Designing a nanobody against a molybdopterin-binding protein

A glutamate near the end of a helix is the landmark of this site, with its acidic side chain and its backbone both open to a partner. Beside it lie more acidic residues, a short loop and stretches of strand. The target is a molybdopterin-binding protein from Actinomycetota, and the binder is a nanobody.

Target sequence: MERDLTIGEAAKALGVSADTLRRWDRDGRLRTVRDGRNRRRVPPDEVERLSTRPRRHETGTPLSARNSFPGVVRSVEVDGVMALVEIEAGPFLVTAAVTRDSVEEMGLAPGKPATARVKATSVMIEEGGRTG

Starting nanobody: QVQLVETGGGLVQAGGSLRLSCAASGSTSSILTMGWFRQAPGKEREFVATITWRYGNTYYADSVKGRFTISRDNGKNMVYLQMHSLKPEDTAIYYCAALALTPGRSRYTEYYWGQGTQVTVSS

Predicted starting complex, target first:
């Protein structure tokens, strides 16, 4: 039995303060609805979505290890000596280009757990995704 | 195309053992990896174990590691799942699966599934 939660209830479920969650709402990072008394509520599926939110790495984590995305293989496409592997990591679909030999050696197949890793120096940042 | 047929499911007491078999036929030279998945009532299908065809490397879900062993018979196109120390939570339909190259389309692969075999572990 799932009902829309108050800000306080949602904050408790997510392990954050109510002020944090209100700030997320102001920033457009929290989907809220209004109940019959015009009170702000958080749908249960929004709480679930946010509970899988990526966590910041601890200080001291090696730079080369910071971008690890545990997930599950969604697809494997092999073309000659190369393969494209899609890994579903939370809300993201990560594509890796690997050798066919790697697919055969690691047993990459849809449904198998796998972690995508990328060096911090290989991550690109594009302007966008903000409304201003 | 690859066809997969599972056998060996059944009812077993907790702590017992069971051996599942999967026979592969058809375009078996196109298989890259084979494995086992399971689906309990009301739950999503989950990974159990896999074995790579060329190299024979094995991988297991944490929940079965140390209790289950996947193996293959190269000469018979067979893959086995030996299950020991079975628990009621291992109750599920067990599916054999294979990742293989799609005939006539070298860029695409497909994942083939057997029809499943029921494993029931009573307490």
């Amino acid at each position: 039995m799932e009902r829309d939660l108050t800000i306080g209830e949602a904050a408790k479920a997510l392990g954050v303060s109510a002020d944090t969650l209100r700030r997320w709402d102001r920033d457009g990072r929290l989907r809220t609805v209004r109940d019959g008394r015009n009170r702000r509520r958080v749908p249960p599926d929004e709480v679930e979505r946010l509970s899988t939110r990526p966590r910041r790495h601890e200080t001291g984590t090696p730079l080369s290890a910071r971008n690890s995305f545990p997930g599950v293989v969604r697809s494997v496409e092999v073309d000659g000596v190369m393969a494209l592997v899609e890994i579903e990591a939370g809300p993201f679909l990560v594509t890796a280009a690997v050798t066919r030999d790697s697919v055969e050696e690691m047993g990459l197949a849809p449904g198998k757990p796998a972690t995508a890793r990328v060096k911090a120096t290989s991550v690109m940042i594009e302007e966008g995704g903000r409304t201003g | 195309q690859v066809q997969l047929v599972e056998t060996g499911g059944g009812l077993v007491q907790a702590g017992g053992s069971l051996r599942l078999s999967c026979a592969a036929s058809g375009s078996t030279s196109s298989i890259l990896t084979m494995g086992w998945f399971r689906q309990a009532p009301g739950k999503e299908r989950e990974f159990v174990a896999t074995i790579t065809w060329r190299y024979g490397n094995t991988y297991y879900a944490d929940s079965v590691k140390g209790r289950f062993t996947i193996s293959r018979d190269n000469g018979k196109n067979m893959v086995y799942l030996q299950m020991h120390s079975l628990k009621p939570e291992d109750t599920a339909i067990y599916y054999c699966a294979a990742l293989a190259l799609t005939p006539g389309r070298s860029r695409y692969t497909e994942y083939y599934w057997g029809q499943g075999t029921q494993v029931t572990v009573s307490s």

Numbering runs sequentially along each chain and follows no antibody scheme. Every structure here is a model, and every effect on binding is predicted from such models rather than measured.

The landmark is the target's Glu105, which shares its helix with Asp101 and Glu104. The binder's CDR2 faces this helix, its framework covers the target's Gly111 to Pro113, and CDR3 reaches the loop around Ala109 and the strand from Val76 to Asp79. Each mutant is compared with its parent, the best design up to that point.

With T33S in place, predicted binding is stronger than for the parent. Thr33, in CDR1, rests against the target's Gly107, whereas serine only grazes Ala109, and the binder's Tyr108 leaves the target's Glu77. Dropping a methyl group may ease the fit against the loop, but the contacts do not explain the gain. The mutation is kept.

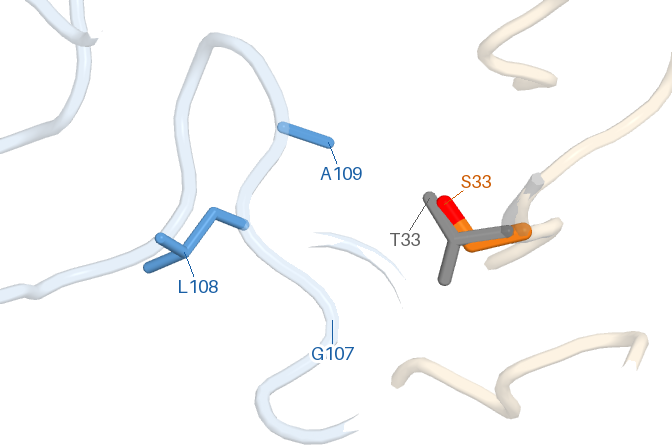
T33S near the target's Gly107, Leu108 and Ala109, with the old side chain gray, the new one orange and target residues blue. Here and below, any dashes link polar atoms that lie close in one sampled model; a bond that most other predictions lack is treated as absent in the text.

Bearing Y111M, the binder is predicted to bind more strongly. In CDR3, Tyr111 lies against the target's Ala109 and Pro110 and hydrogen-bonds to the Pro110 backbone. Methionine keeps only the packing against Pro110. Elsewhere, the binder's Arg107 gains a backbone-to-backbone hydrogen bond with the target's Val78, and its Tyr108 returns to Glu77. A flexible side chain here may let CDR3 settle along the strand. The parent now carries T33S+Y111M.

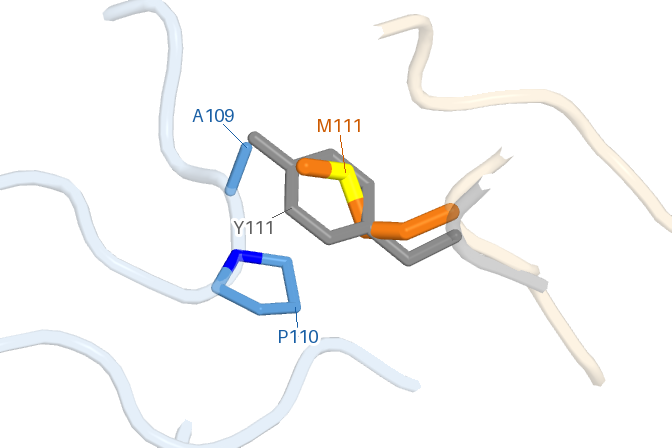
Y111M beside the target's Ala109 and Pro110.

For N57R, the computed verdict is worse. Asn57, in CDR2, hydrogen-bonds to the backbone of the target's Glu105. Arginine instead leans on that glutamate and forms a salt bridge with it. An exposed charge pair competes with water and is probably a poor trade for a well-placed backbone bond. A backbone hydrogen bond that the parent makes between its Tyr108 and the target's Val78 also disappears.

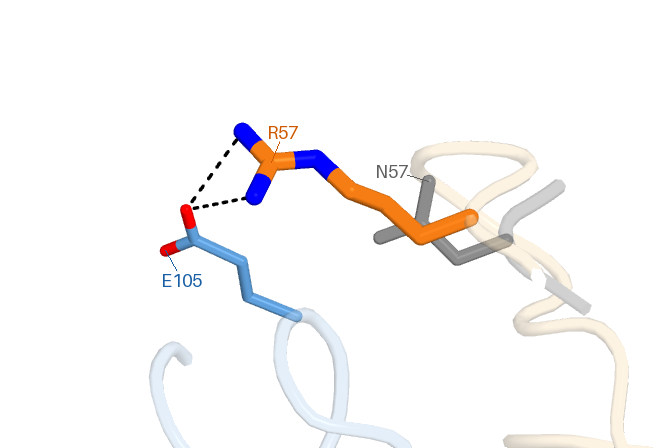
N57R beside the target's Glu105.

Compared with the parent, the binder carrying Y55L shows a predicted loss of affinity. Tyr55, in CDR2, spreads across the target's Asp101, Glu104 and Glu105 and hydrogen-bonds to Asp101. Leucine reaches only Glu105, and the binder's Tyr108 bond is again lost. This acidic surface seems to suit a broad ring with a polar tip.

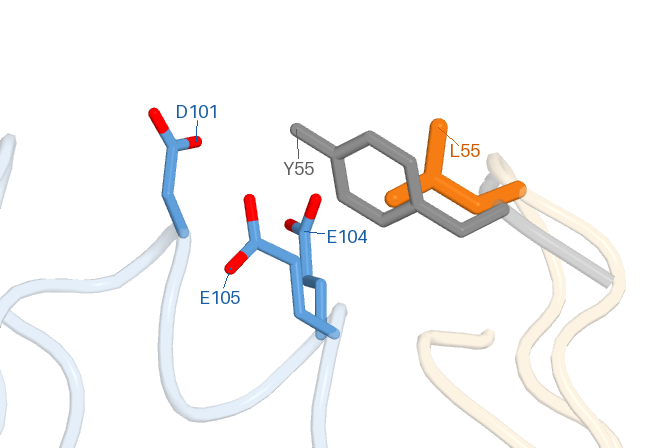
Y55L with the target's Asp101, Glu104 and Glu105.

As for R107I, the model has it binding far more loosely. Isoleucine preserves this CDR3 position's contact with the target's Asp79, but the backbone bonds from the binder's residues 107 and 108 to the target's Val78 both go. A side chain can govern main-chain bonds indirectly, and arginine may help hold the loop in register.

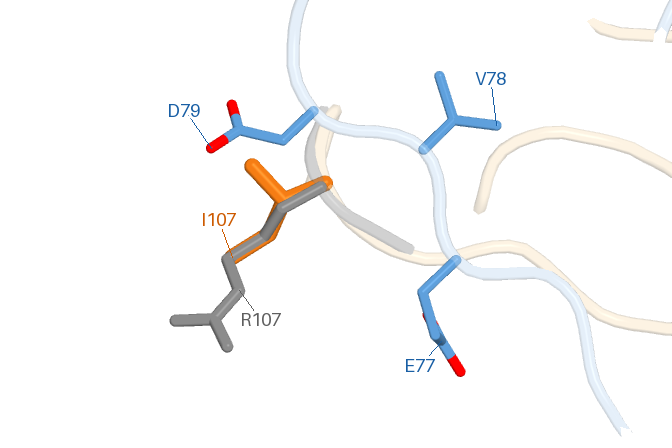
R107I with the target's Glu77, Val78 and Asp79.

The L101P mutant shows much poorer predicted binding. Leu101, in CDR3, makes a hydrophobic contact with the target's Val78, while proline touches nothing consistently. The binder's Tyr108 also loses its hold on Glu77 and Val78. Proline restricts the backbone, so it plausibly distorts the loop as well as removing the contact.

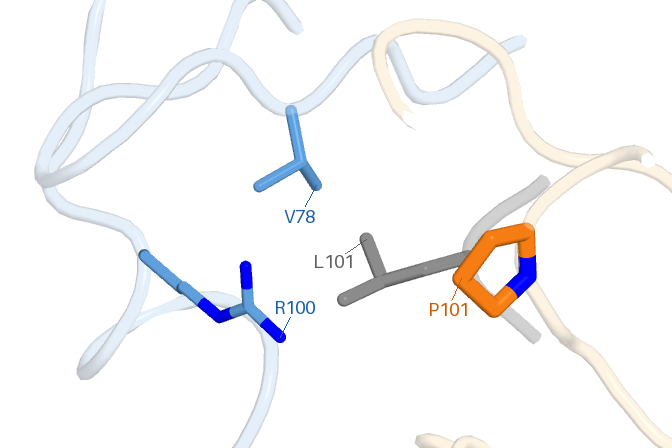
L101P near the target's Val78 and Arg100.

With L99V in place, predicted binding is far weaker than for the parent. Leu99, in CDR3, sits against the target's Ala109. With valine, the model cannot place the binder reliably, so there are no new contacts to read. The shorter side chain may fail to reach the target loop.

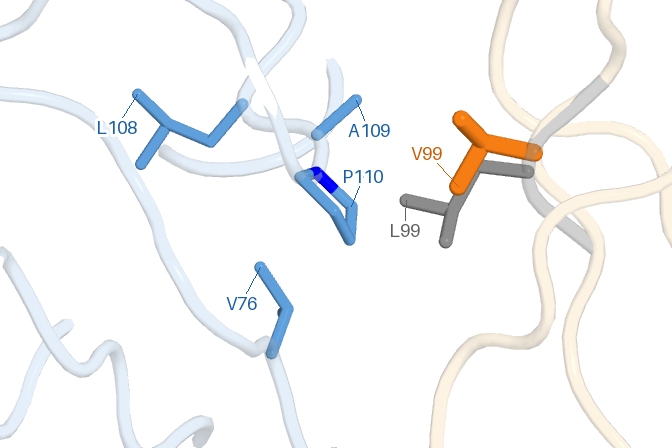
L99V with the target's Val76, Leu108, Ala109 and Pro110.

Bearing R107Q, the binder is expected to bind much less strongly. Glutamine merely brushes the target's Val78 and Asp79, and the same backbone bonds vanish as with isoleucine. Polarity alone is therefore no remedy. Arginine's length, or its positive charge near an acidic strand, may be what matters.

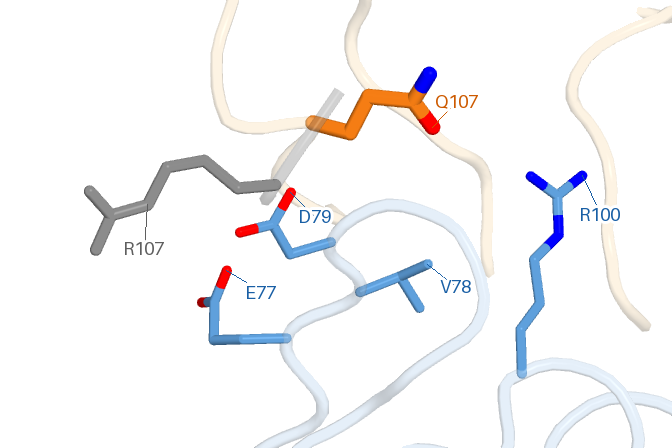
R107Q with the target's Glu77, Val78, Asp79 and Arg100.

For N57L, the prediction is worse. Leucine is close to asparagine in size and touches the target's Glu105, but its side chain cannot hydrogen-bond. The binder's Tyr108 bond goes too. Both replacements at position 57 give up the bond to the Glu105 backbone, which suggests that this is asparagine's real contribution.

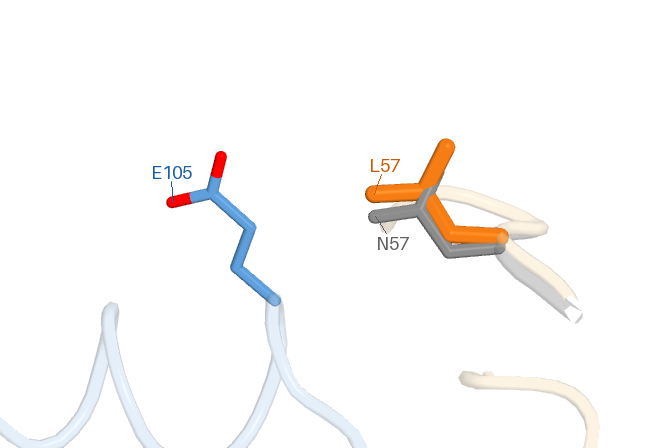
N57L beside the target's Glu105.

Relative to the parent, the binder carrying T50E loses predicted affinity. Thr50, in CDR2, lies against the target's Lys112. Glutamate forms a salt bridge with that lysine and touches Gly107, while the binder's Tyr108 bond is lost. Stripping water from a carboxylate may cost more than the new pairing returns.

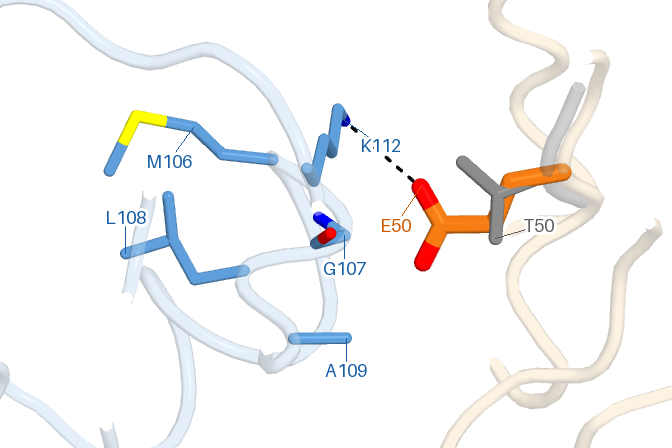
T50E with the target's Met106, Gly107, Leu108, Ala109 and Lys112.

As for R54K, it is predicted to bind about as tightly as the parent. Arg54, in CDR2, forms salt bridges with the target's Asp101 and Glu104, and lysine retains only the one to Asp101. The bridge to Glu104 apparently adds little. The parent keeps its arginine.

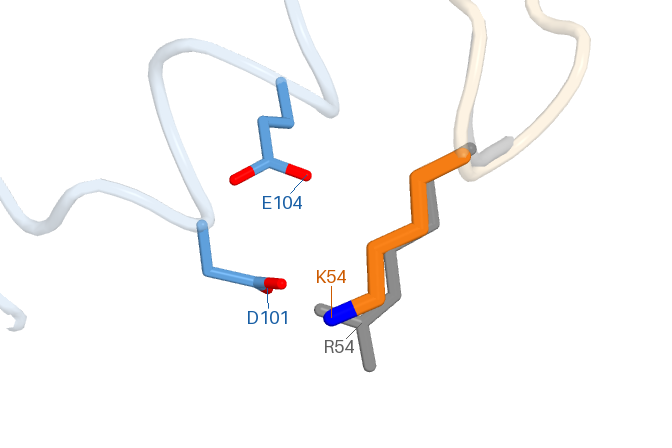
R54K with the target's Asp101 and Glu104.

The M111I mutant shows far poorer computed binding. Methionine rests against the target's Pro110, but isoleucine yields no trustworthy docked arrangement. Branching next to the backbone may be awkward here, though no contacts are available to check that idea.

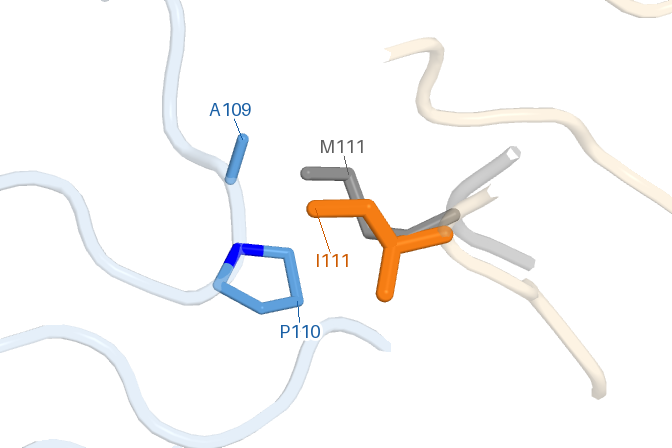
M111I near the target's Ala109 and Pro110.

With M111L in place, predicted binding is much weaker than for the parent. Leucine branches farther out, yet the model again finds no dependable placement to replace the methionine contact with the target's Pro110. Since tyrosine is accommodated, reach and shape probably matter more here than hydrophobicity alone.

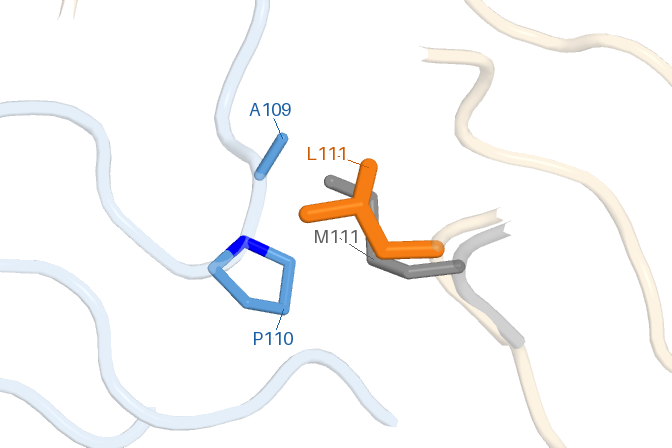
M111L near the target's Ala109 and Pro110.

Bearing L32Y, the binder is modelled as binding far less strongly. Leu32, in CDR1, touches the target's Glu104. Tyrosine instead contacts Val78, Arg100 and Val103 and hydrogen-bonds to Arg100. Meanwhile the binder's Leu101 and Tyr108 both lose their contacts with Val78. The ring seems to intrude on space that CDR3 needs, so its new contacts come at a neighbor's expense.

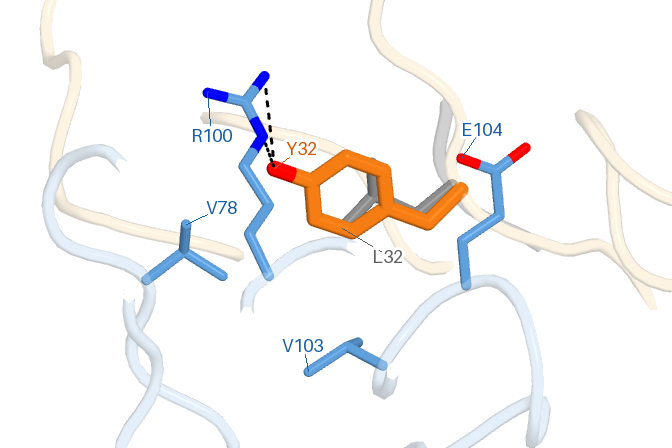
L32Y with the target's Val78, Arg100, Val103 and Glu104.

For S106H, the computed verdict is far worse. Ser106, in CDR3, only skims the target's Val78, Asp79 and Gly80, and histidine skims Glu77 instead. The binder's Arg107 loses both its Val78 backbone bond and its Asp79 contact, while its Tyr108 shifts from Glu77 to Val78. A residue with little direct contact can still matter, presumably by shaping the loop.

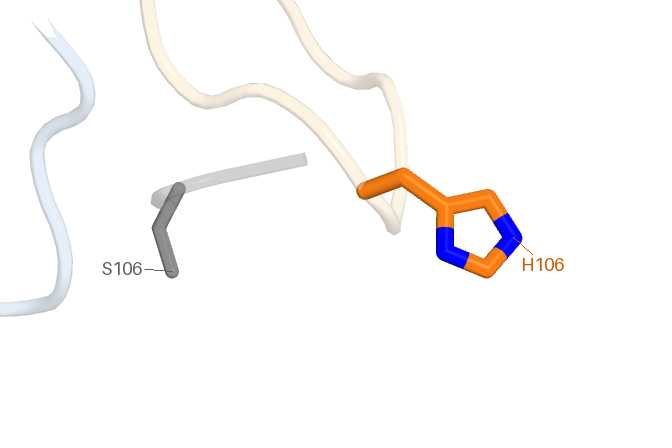
S106H, with the old binder laid onto the new pose and no target residue close enough to be drawn.

Compared with the parent, the binder carrying Y59Q shows a large predicted loss of affinity. Tyr59, in CDR2, hydrogen-bonds to the backbone of the target's Glu105 and nestles against Met106 and Lys112. Glutamine gives no reliable model of the complex. It can hydrogen-bond, but likely lacks the reach and flat surface to do both jobs.

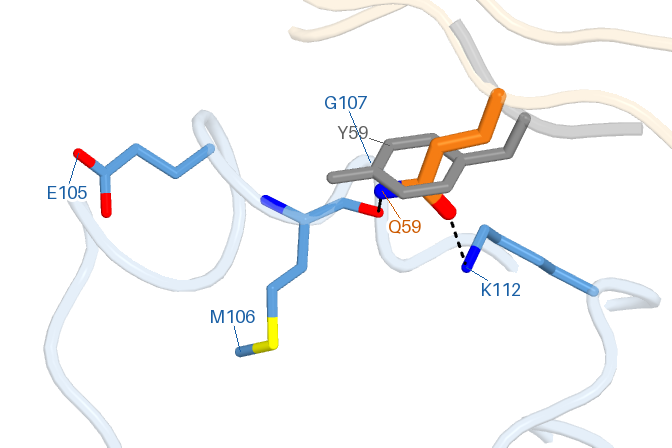
Y59Q with the target's Glu105, Met106, Gly107 and Lys112.

As for Y59R, it is expected to bind far more loosely. Tyrosine's contacts again give way to an uncertain placement. Arginine has the length, but would bring positive charge close to the target's Lys112. Together, the two mutants point to a need for the rigid ring and its hydroxyl.

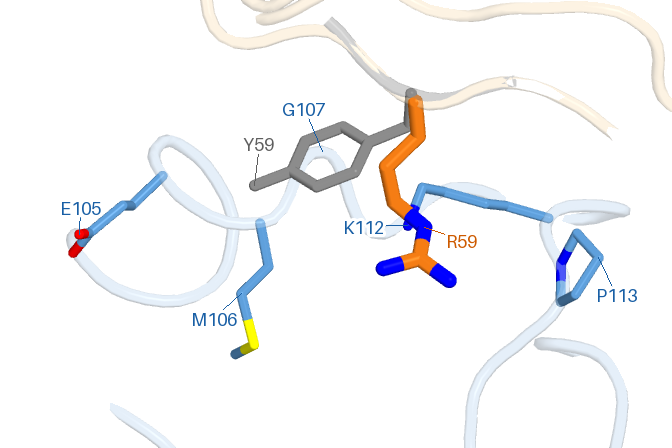
Y59R, laid onto the parent's pose, with the target's Glu105, Met106, Gly107, Lys112 and Pro113.

The L99H mutant shows better predicted binding. Where leucine meets only the target's Ala109, histidine contacts Val76, Ala109 and Pro110 and hydrogen-bonds to the Leu108 backbone. Given the valine result, this position seems to reward reach, with a polar ring adding a backbone bond. The binder's Tyr108 bond to the target's Val78 is lost here too, so that loss alone cannot account for the earlier declines. The mutation is kept.

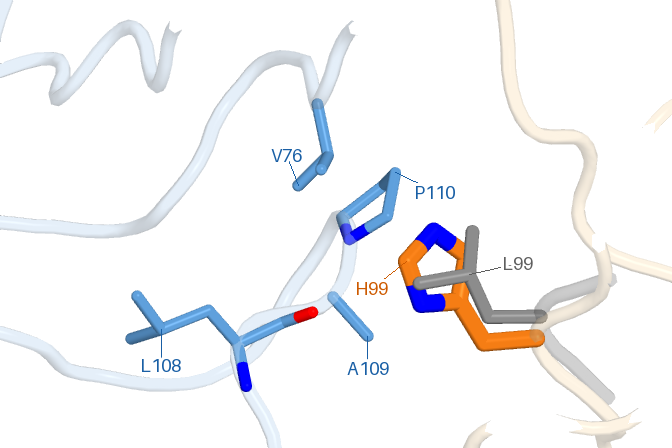
L99H with the target's Val76, Leu108, Ala109 and Pro110.

The best design overall is T33S+Y111M+L99H. It is predicted to bind far better than the starting nanobody, and its interface is modelled with confidence.

Final nanobody: QVQLVETGGGLVQAGGSLRLSCAASGSTSSILSMGWFRQAPGKEREFVATITWRYGNTYYADSVKGRFTISRDNGKNMVYLQMHSLKPEDTAIYYCAAHALTPGRSRYTEMYWGQGTQVTVSS

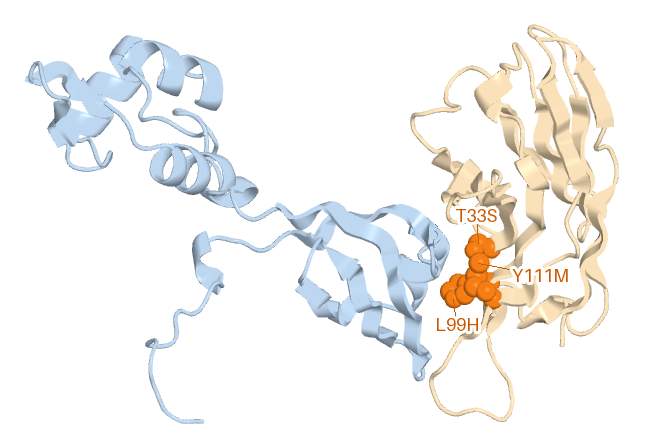
The final complex, with the target pale blue, the binder pale orange and the side chains that differ from the start as orange spheres.

The predictions favor a binder that hydrogen-bonds to this target's exposed backbone. At the helix, Asn57 and Tyr59 bond to the backbone of the target's Glu105, while the binder's Tyr55 covers the acidic side chains. At the target loop, the preference is for histidine at binder position 99, methionine at 111 and a small serine at 33. Along the strand, the binder's Arg107 and Thr109 bond to the backbone of the target's Val78 and Val76, with its Leu101 supplying hydrophobic contact. The framework's Phe37 and Phe47, never varied, cover the target's Gly111 to Pro113.

Binder position 54 accepts arginine or lysine. The predictions disfavor new salt bridges from positions 50 and 57, bulky rings at 32 and 106, proline at 101, valine at 99, leucine or isoleucine at 111, and giving up the tyrosines at 55 and 59 or the arginine at 107.